# Fitting a minibinder to a Brix domain protein

The surface covered by the binder was a patch of helix and neighbouring loops on the Brix domain-containing ribosomal biogenesis protein from unclassified Candidatus Micrarchaeota.

Target sequence: MLFVTTSRKPGALTRKLSRWMGRFLGDCDNRGKSPLGDMVERARKKGYKRLLLVYEKNGNPAELVFYEGDWLEPSVAIDGIRWNETKGKRVPHAAFVQAMDEAGEKIAELFALEEPEGGAVKIKASADRISFEYEGESVGPVLKTRLVENGGTTVD

Starting minibinder, 93 residues: MARLRLDEYDPERQREAAAELLSERLDVPVDAEDVDVDSASVSQGGKEYTELGVEAEVEEDGEPWVYFLFLYFDEDGDLEEEDPIDRVRAADL

Backbone model:
């Protein structure tokens, strides 16, 4: 379970991505002007231990960063997004990561999701991409990614 | 001016209402079949809302654009707030 939010005053695409991921990860909350500490307290009150934040560069989604007591490493840089239209297909409120390689295993540890017994969104993670699958079909965006050690994350 | 209410069980009606609203805001026709609507639970200022994310593709000067409108409904299903409309080129998606 993850509490999903963003950098401060996010643009539309950052909100779109965070809302998409929140649908199956746990919850999503609007950042607005709130400092990180306020978001951490909101997550804690709702029973979440870990936050996923979507940070921006020039108004576009650029980084997935994880926080649990402190910033977790690695972060996940987003180098590109290809949005897929999945008309009429609903996804369950559950997900797990399928690691496709060693980098994907690190991403799986960041998400820290247990595979549920019911239907779930499969988050396919590898060294250069993250994609989403449900019932054998691609759902949601395809993220072109890379892991970043020693993160360039700006603390708000 | 129609008052938009949240209808969680009728997606086609939601798309039609969203298309009508967006057409009015943009002062151009928007077809419901070009509109996508989703909903999520969100918190703002310590209050819980249902957020509708509306996006629509609209062609302007031969180039497709995608417009975004976010609407916030209270627990009674009444529209409480909406964000300013934003847009991106479809090629940038």
């Amino acid at each position: 379970m993850l509490f999903v939010t963003t950098s401060r005053k996010p643009g539309a695409l950052t909100r779109k991505l965070s809302r998409w991921m929140g649908r199956f990860l746990g919850d999503c909350d609007n950042r607005g002007k709130s400092p990180l500490g306020d978001m951490v307290e909101r997550a804690r009150k709702k029973g979440y231990k870990r936050l996923l934040l979507v940070y921006e560069k020039n108004g576009n989604p650029a980084e997935l960063v994880f926080y649990e007591g402190d910033w977790l490493e690695p972060s996940v840089a987003i180098d590109g997004i290809r949005w897929n239209e999945t008309k009429g297909k609903r996804v369950p409120h559950a997900a797990f990561v399928q690691a496709m390689d060693e980098a994907g295993e690190k991403i799986a540890e960041l998400f820290a999701l247990e595979e549920p017994e019911g239907g779930a969104v499969k988050i396919k993670a590898s060294a250069d991409r993250i994609s989403f699958e449900y019932e054998g079909e691609s759902v949601g965006p395809v993220l072109k990614t890379r892991l970043v050690e020693n993160g360039g994350t700006t603390v708000d | 001016m129609a008052r938009l209410r949240l209808d969680e069980y009728d997606p086609e009606r939601q798309r039609e209402a969203a298309a009508e609203l967006l057409s009015e805001r943009l002062d151009v026709p928007v077809d419901a079949e070009d509109v996508d609507v989703d909903s999520a639970s969100v918190s703002q200022g310590g209050k819980e809302y249902t957020e509708l994310g509306v996006e629509a593709e609209v062609e302007e000067d031969g180039e497709p654009w995608v417009y975004f409108l976010f609407l916030y409904f209270d627990e009674d299903g009444d529209l409480e707030e909406e964000d300013p409309i934003d847009r991106v080129r479809a090629a940038d998606l």

All structures and binding effects described here were computed, not measured. Each mutant was made from, and compared with, the best design so far, called the template.

## The binder's strands

When E48F and E51A were introduced together in strand 2, the predicted verdict was impaired binding. The pair removed two negative charges, but neither design could be placed reliably on the target, so contacts could not explain the loss.

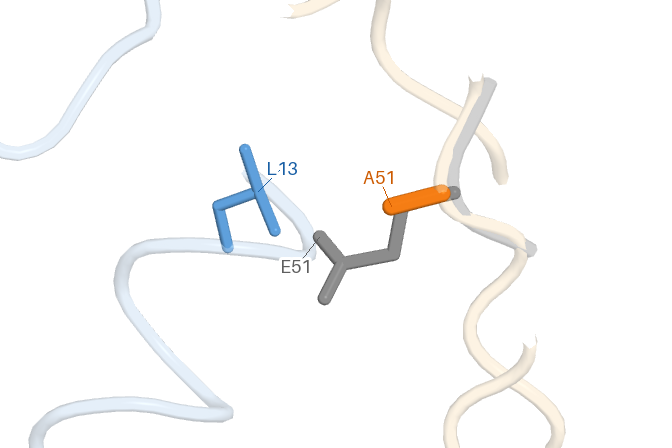
E51A near target L13, with the old binder laid onto the new pose (old side chain gray, new one orange, target residues blue). Only one of the repeated predictions is pictured each time, with dashes for its possible hydrogen bonds; the text follows the consensus of the predictions, so the two can differ.

The mutant carrying Q14M in helix 1 and S41P in strand 1 was predicted to bind about as strongly as the template. Proline often disrupts strands, but with no dependable binding position before or after, the tie taught little. Neither replacement was kept.

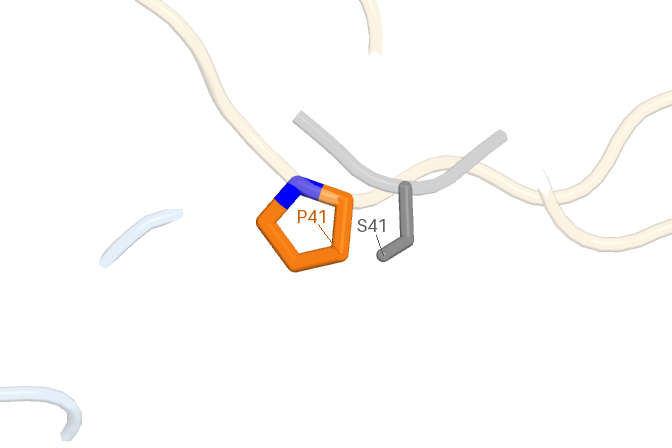
S41P, with no target residue close enough to be drawn.

For D86E in strand 5, predicted affinity stayed roughly flat. The binder now had a defined position, with the longer glutamate resting against target A12, but the starting design remained the template.

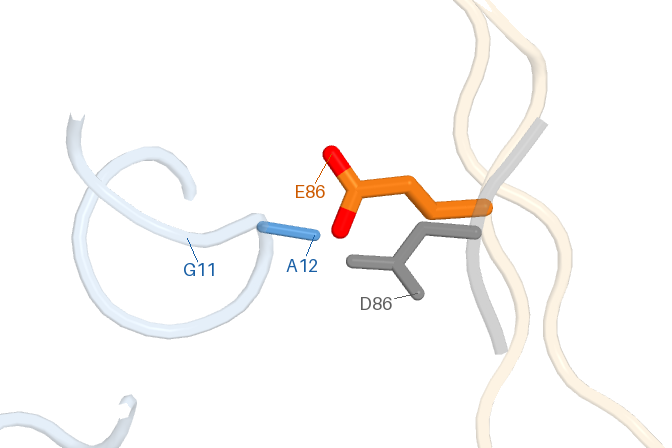
D86E beside target G11 and A12.

The predicted effect of F68W in strand 3 was a reduction in binding. Tryptophan needs more room than phenylalanine, but both complexes were too uncertain to show whether crowding was the cause.

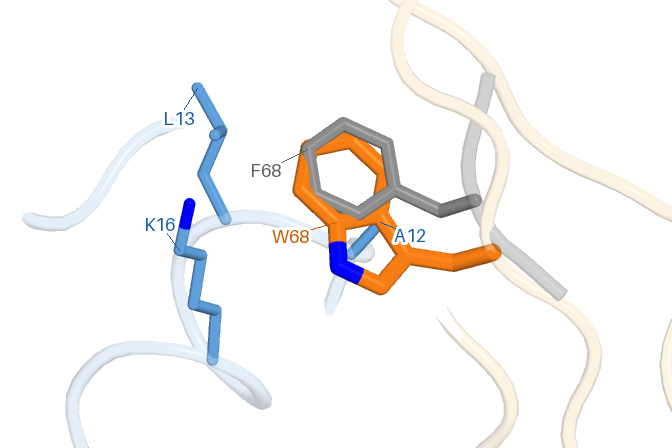
F68W with target A12, L13 and K16.

When A40M was introduced in strand 1, the predicted verdict was a large improvement. The previously unsettled binder took up a clear position, with M40 lying against target R19, C28 and D29. Methionine's long, flexible side chain probably reached a surface that alanine could not. This mutant became the template.

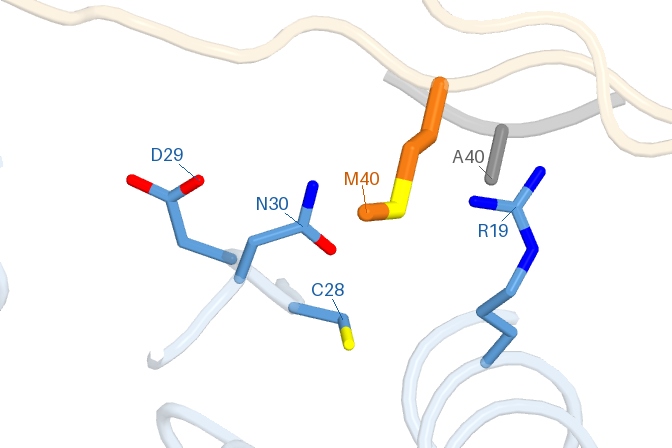
A40M with target R19, C28, D29 and N30.

## Across from target R15, K16 and R19

The E55R mutant was predicted to bind far more weakly than the template. In strand 2, E55 had lain against target K16 and formed a salt bridge with it. Arginine presumably turned that attraction into repulsion, and the binder lost its defined position.

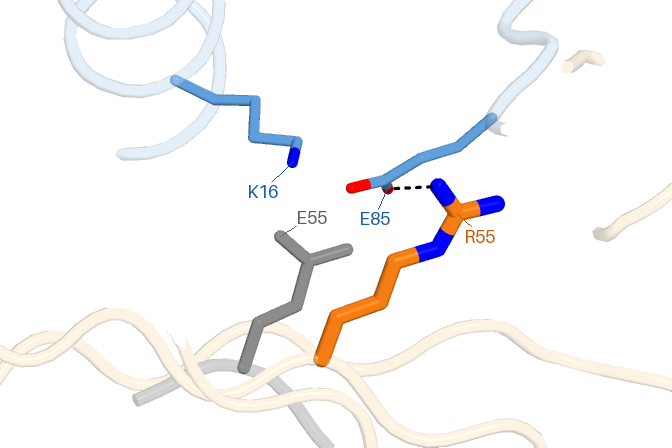
E55R with target K16 and E85.

With M40F, predicted affinity fell steeply. The fit of M40 against target R19, C28 and D29 gave way to an uncertain complex. Being hydrophobic was apparently not enough, perhaps because a rigid ring could not follow the surface as methionine did.

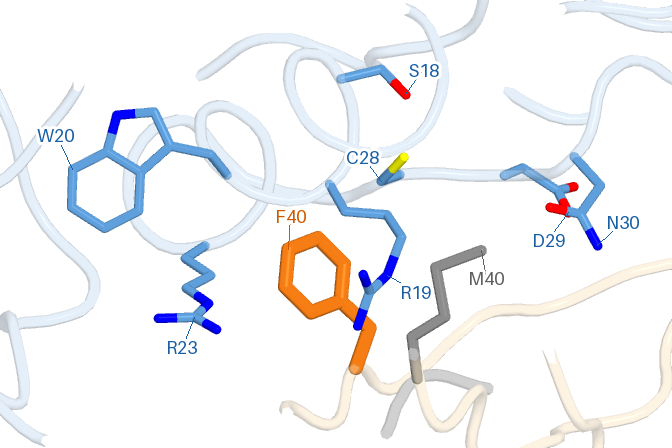
M40F among target residues including R19, R23, C28 and D29.

The computed effect of E55R together with F70Y was a large reduction in binding. Binder E55 had paired with target K16, and F70 in strand 3 had leaned on target R15 and R19, but the mutant had no reliable placement. Since E55R alone had caused a large loss, the tyrosine could not be judged.

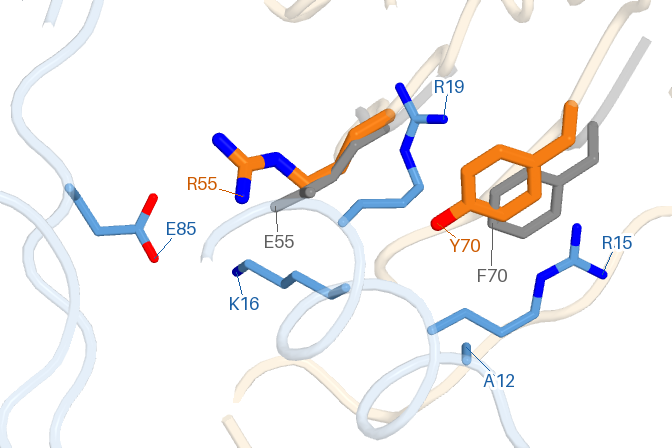
F70Y and E55R with target A12, R15, K16, R19 and E85.

When E55D was introduced, the predicted verdict was severe impairment. Aspartate kept the negative charge, yet no trustworthy complex remained. It is one methylene shorter than glutamate, which suggested that pairing with target K16 required reach as well as charge.

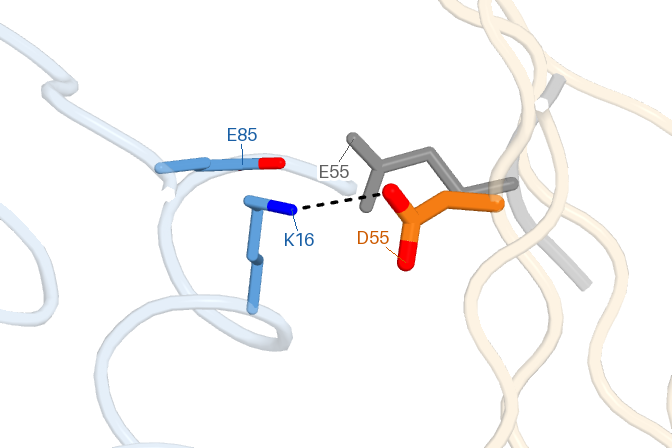
E55D with target K16 and E85.

The F70L mutant was expected to bind much more weakly than the template. The phenylalanine had rested against target R15 and R19, whereas leucine left the binder's position unresolved. A flat aromatic face can lie along arginine side chains, and a smaller, branched group was probably a poor substitute.

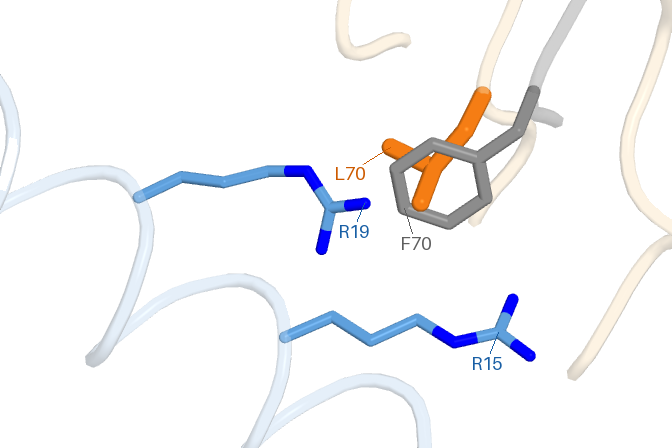
F70L with target R15 and R19.

## The loops and the target's A12 region

With S43T and D86E together, predicted affinity rose. In strand 1, S43 had only grazed target D29 and R42. T43 made hydrogen bonds to D29, including through the backbone, and nestled against R42, perhaps helped by its extra methyl group. At binder position 86, glutamate kept aspartate's contact with target A12 and added a hydrogen bond to its backbone.

D86E alone had been neutral, but on a different template, so the credit could not be divided. Both replacements joined A40M in the template.

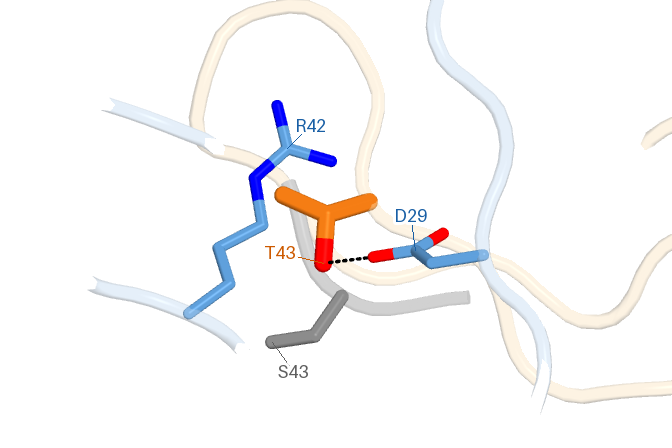
S43T with target D29 and R42.

The predicted effect of D27G was roughly neutral. This binder loop position made no lasting contact with the target as either aspartate or glycine, which probably explained the indifference. The template kept D27.

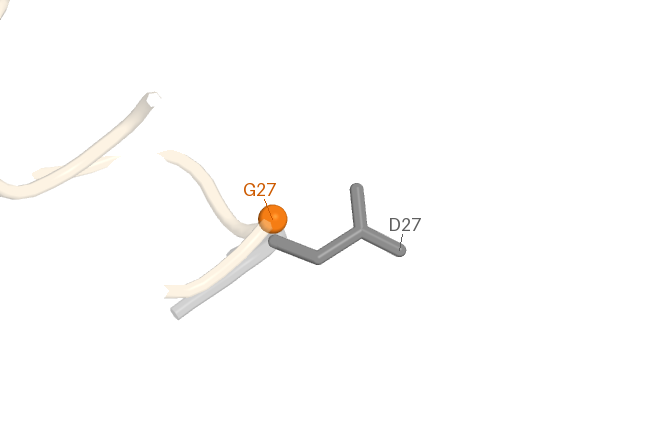
D27G, with no target residue near enough to be drawn.

When V42H was introduced in strand 1, the predicted verdict was a large impairment. Valine had sat against target N30. Histidine instead formed a hydrogen bond with target D29, and binder E51 gained contact with target R19. However, the neighbouring binder T43 lost its hydrogen bonds to D29 and its contact with target R42. The new interactions apparently did not repay those displaced.

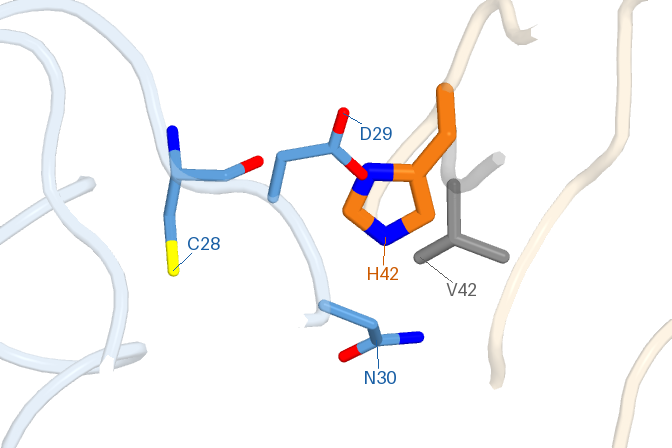
V42H with target C28, D29 and N30.

## Along the target helix, from A12 to R23

The F70K mutant was predicted to bind far more weakly than the template. Lysine removed the ring that had met target R15 and R19 and brought a positive charge, which they probably repelled. No dependable arrangement of the two proteins emerged.

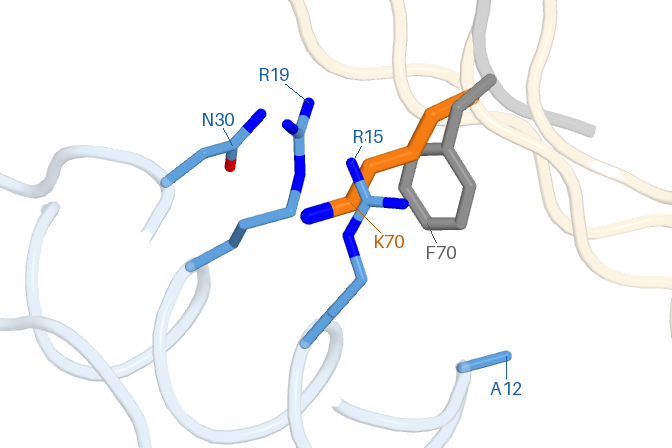
F70K laid onto the earlier design's pose, with target A12, R15, R19 and N30.

With D83N, predicted affinity went down. D83, in a binder loop, had formed a salt bridge with target R15, which asparagine merely brushed. Binder T43 also lost its contact with target R42. Because aspartate and asparagine are similar in size, the missing charge was the likely cause.

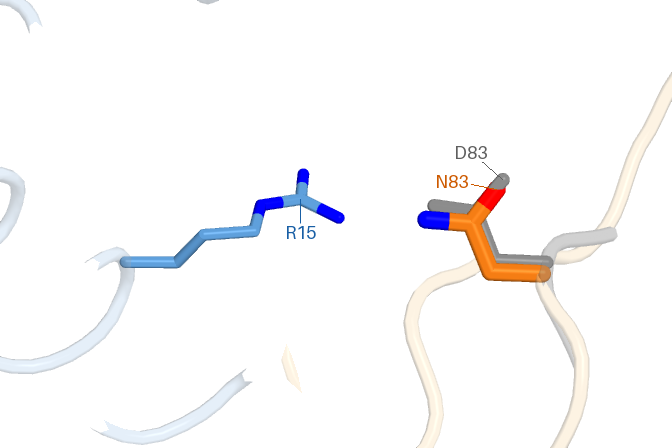
D83N beside target R15.

The modelled effect of D38L together with L52V was a large reduction in binding. In strand 1, D38 had made salt bridges with target R19 and R23 and a backbone hydrogen bond to R19, while L52 in strand 2 had hardly reached R19. The mutant could not be placed with confidence. Losing the aspartate seemed the likelier cause, although neither replacement was tested alone.

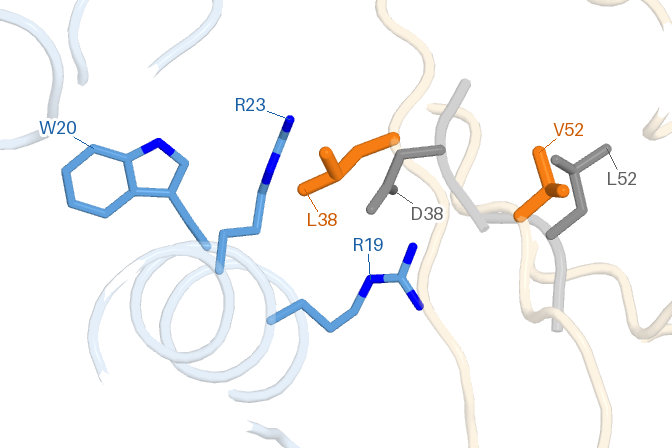
D38L and L52V with target R19, W20 and R23.

When E86N was introduced, the predicted verdict was severe impairment. Glutamate had pressed against target A12 and formed a hydrogen bond with its backbone, but asparagine made only glancing contact. Backbone NH groups at the start of a helix often welcome a carboxylate, so lost charge and shorter reach may both have mattered.

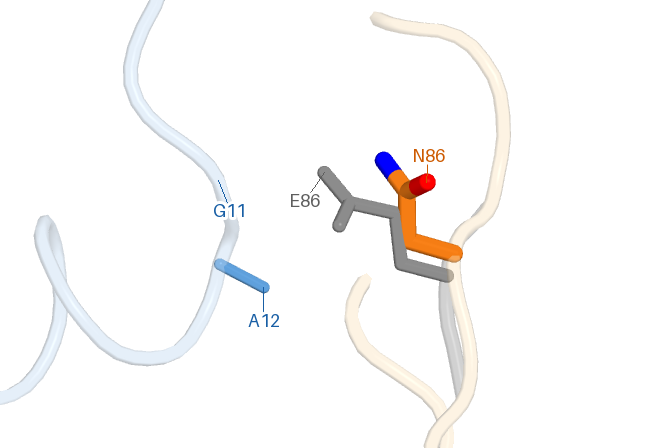
E86N with target G11 and A12.

The G53M mutant was predicted to bind more strongly than the template. Glycine in strand 2 had scarcely met target R19, whereas methionine lay against both K16 and R19, probably along their hydrocarbon stems. This apparently outweighed the loss of contact between binder F70 and target R19, and the replacement was kept.

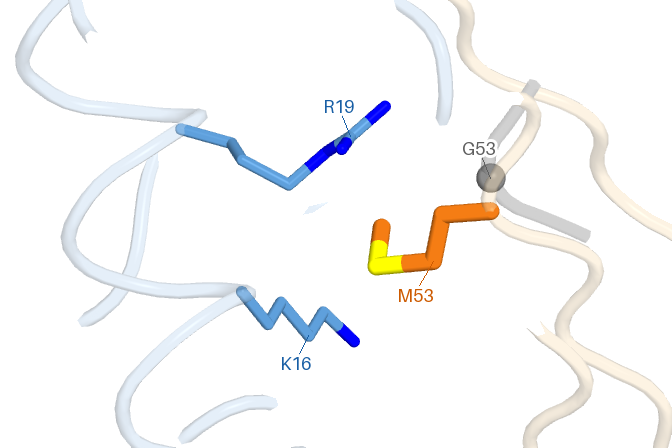
G53M with target K16 and R19.

## The whole interface

The best design carried A40M, S43T, G53M and D86E. It had a confidently modelled interface and was predicted to bind far better than the start.

Final sequence: MARLRLDEYDPERQREAAAELLSERLDVPVDAEDVDVDSMSVTQGGKEYTELMVEAEVEEDGEPWVYFLFLYFDEDGDLEEEDPIERVRAADL

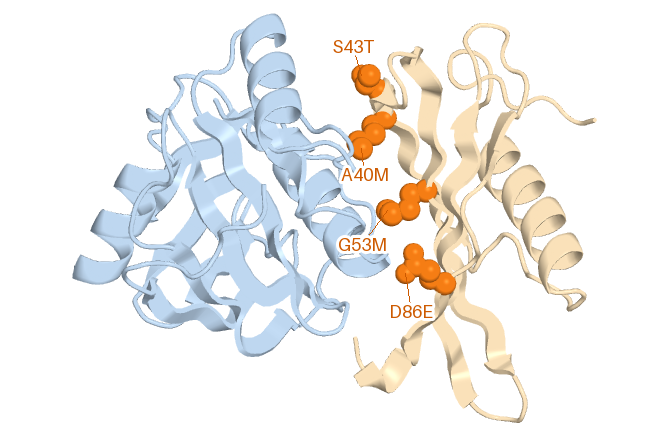
The final complex, with the target pale blue, the binder pale orange and the side chains that differ from the start as orange spheres.

The predictions favored acidic side chains facing the target's basic helix. Binder D38 paired with target R19 and R23, E51 with R15 and R19, E55 with K16, and D83 with R15. Single replacements supported this most directly at position 55, which seemed to need glutamate's length and charge, and at 83, where the acid outperformed the amide.

Among those charges, the predictions favored methionine at binder positions 40 and 53 and phenylalanine at 70, suggesting that even a charged helix offered useful nonpolar surface. They also favored binder V42 against target N30, and the combination of T43 at target D29 with E86 at the backbone of target A12. Binder F68, V88 and L93 covered target L13, and binder Y72 formed a hydrogen bond with target R15, although of these only F68 was varied.

The changes to avoid, by these predictions, were positive charge at binder position 55 or 70, a shorter acid at 55, asparagine at 83 or 86, leucine at 70, and bulkier rings at 40, 42 or 68.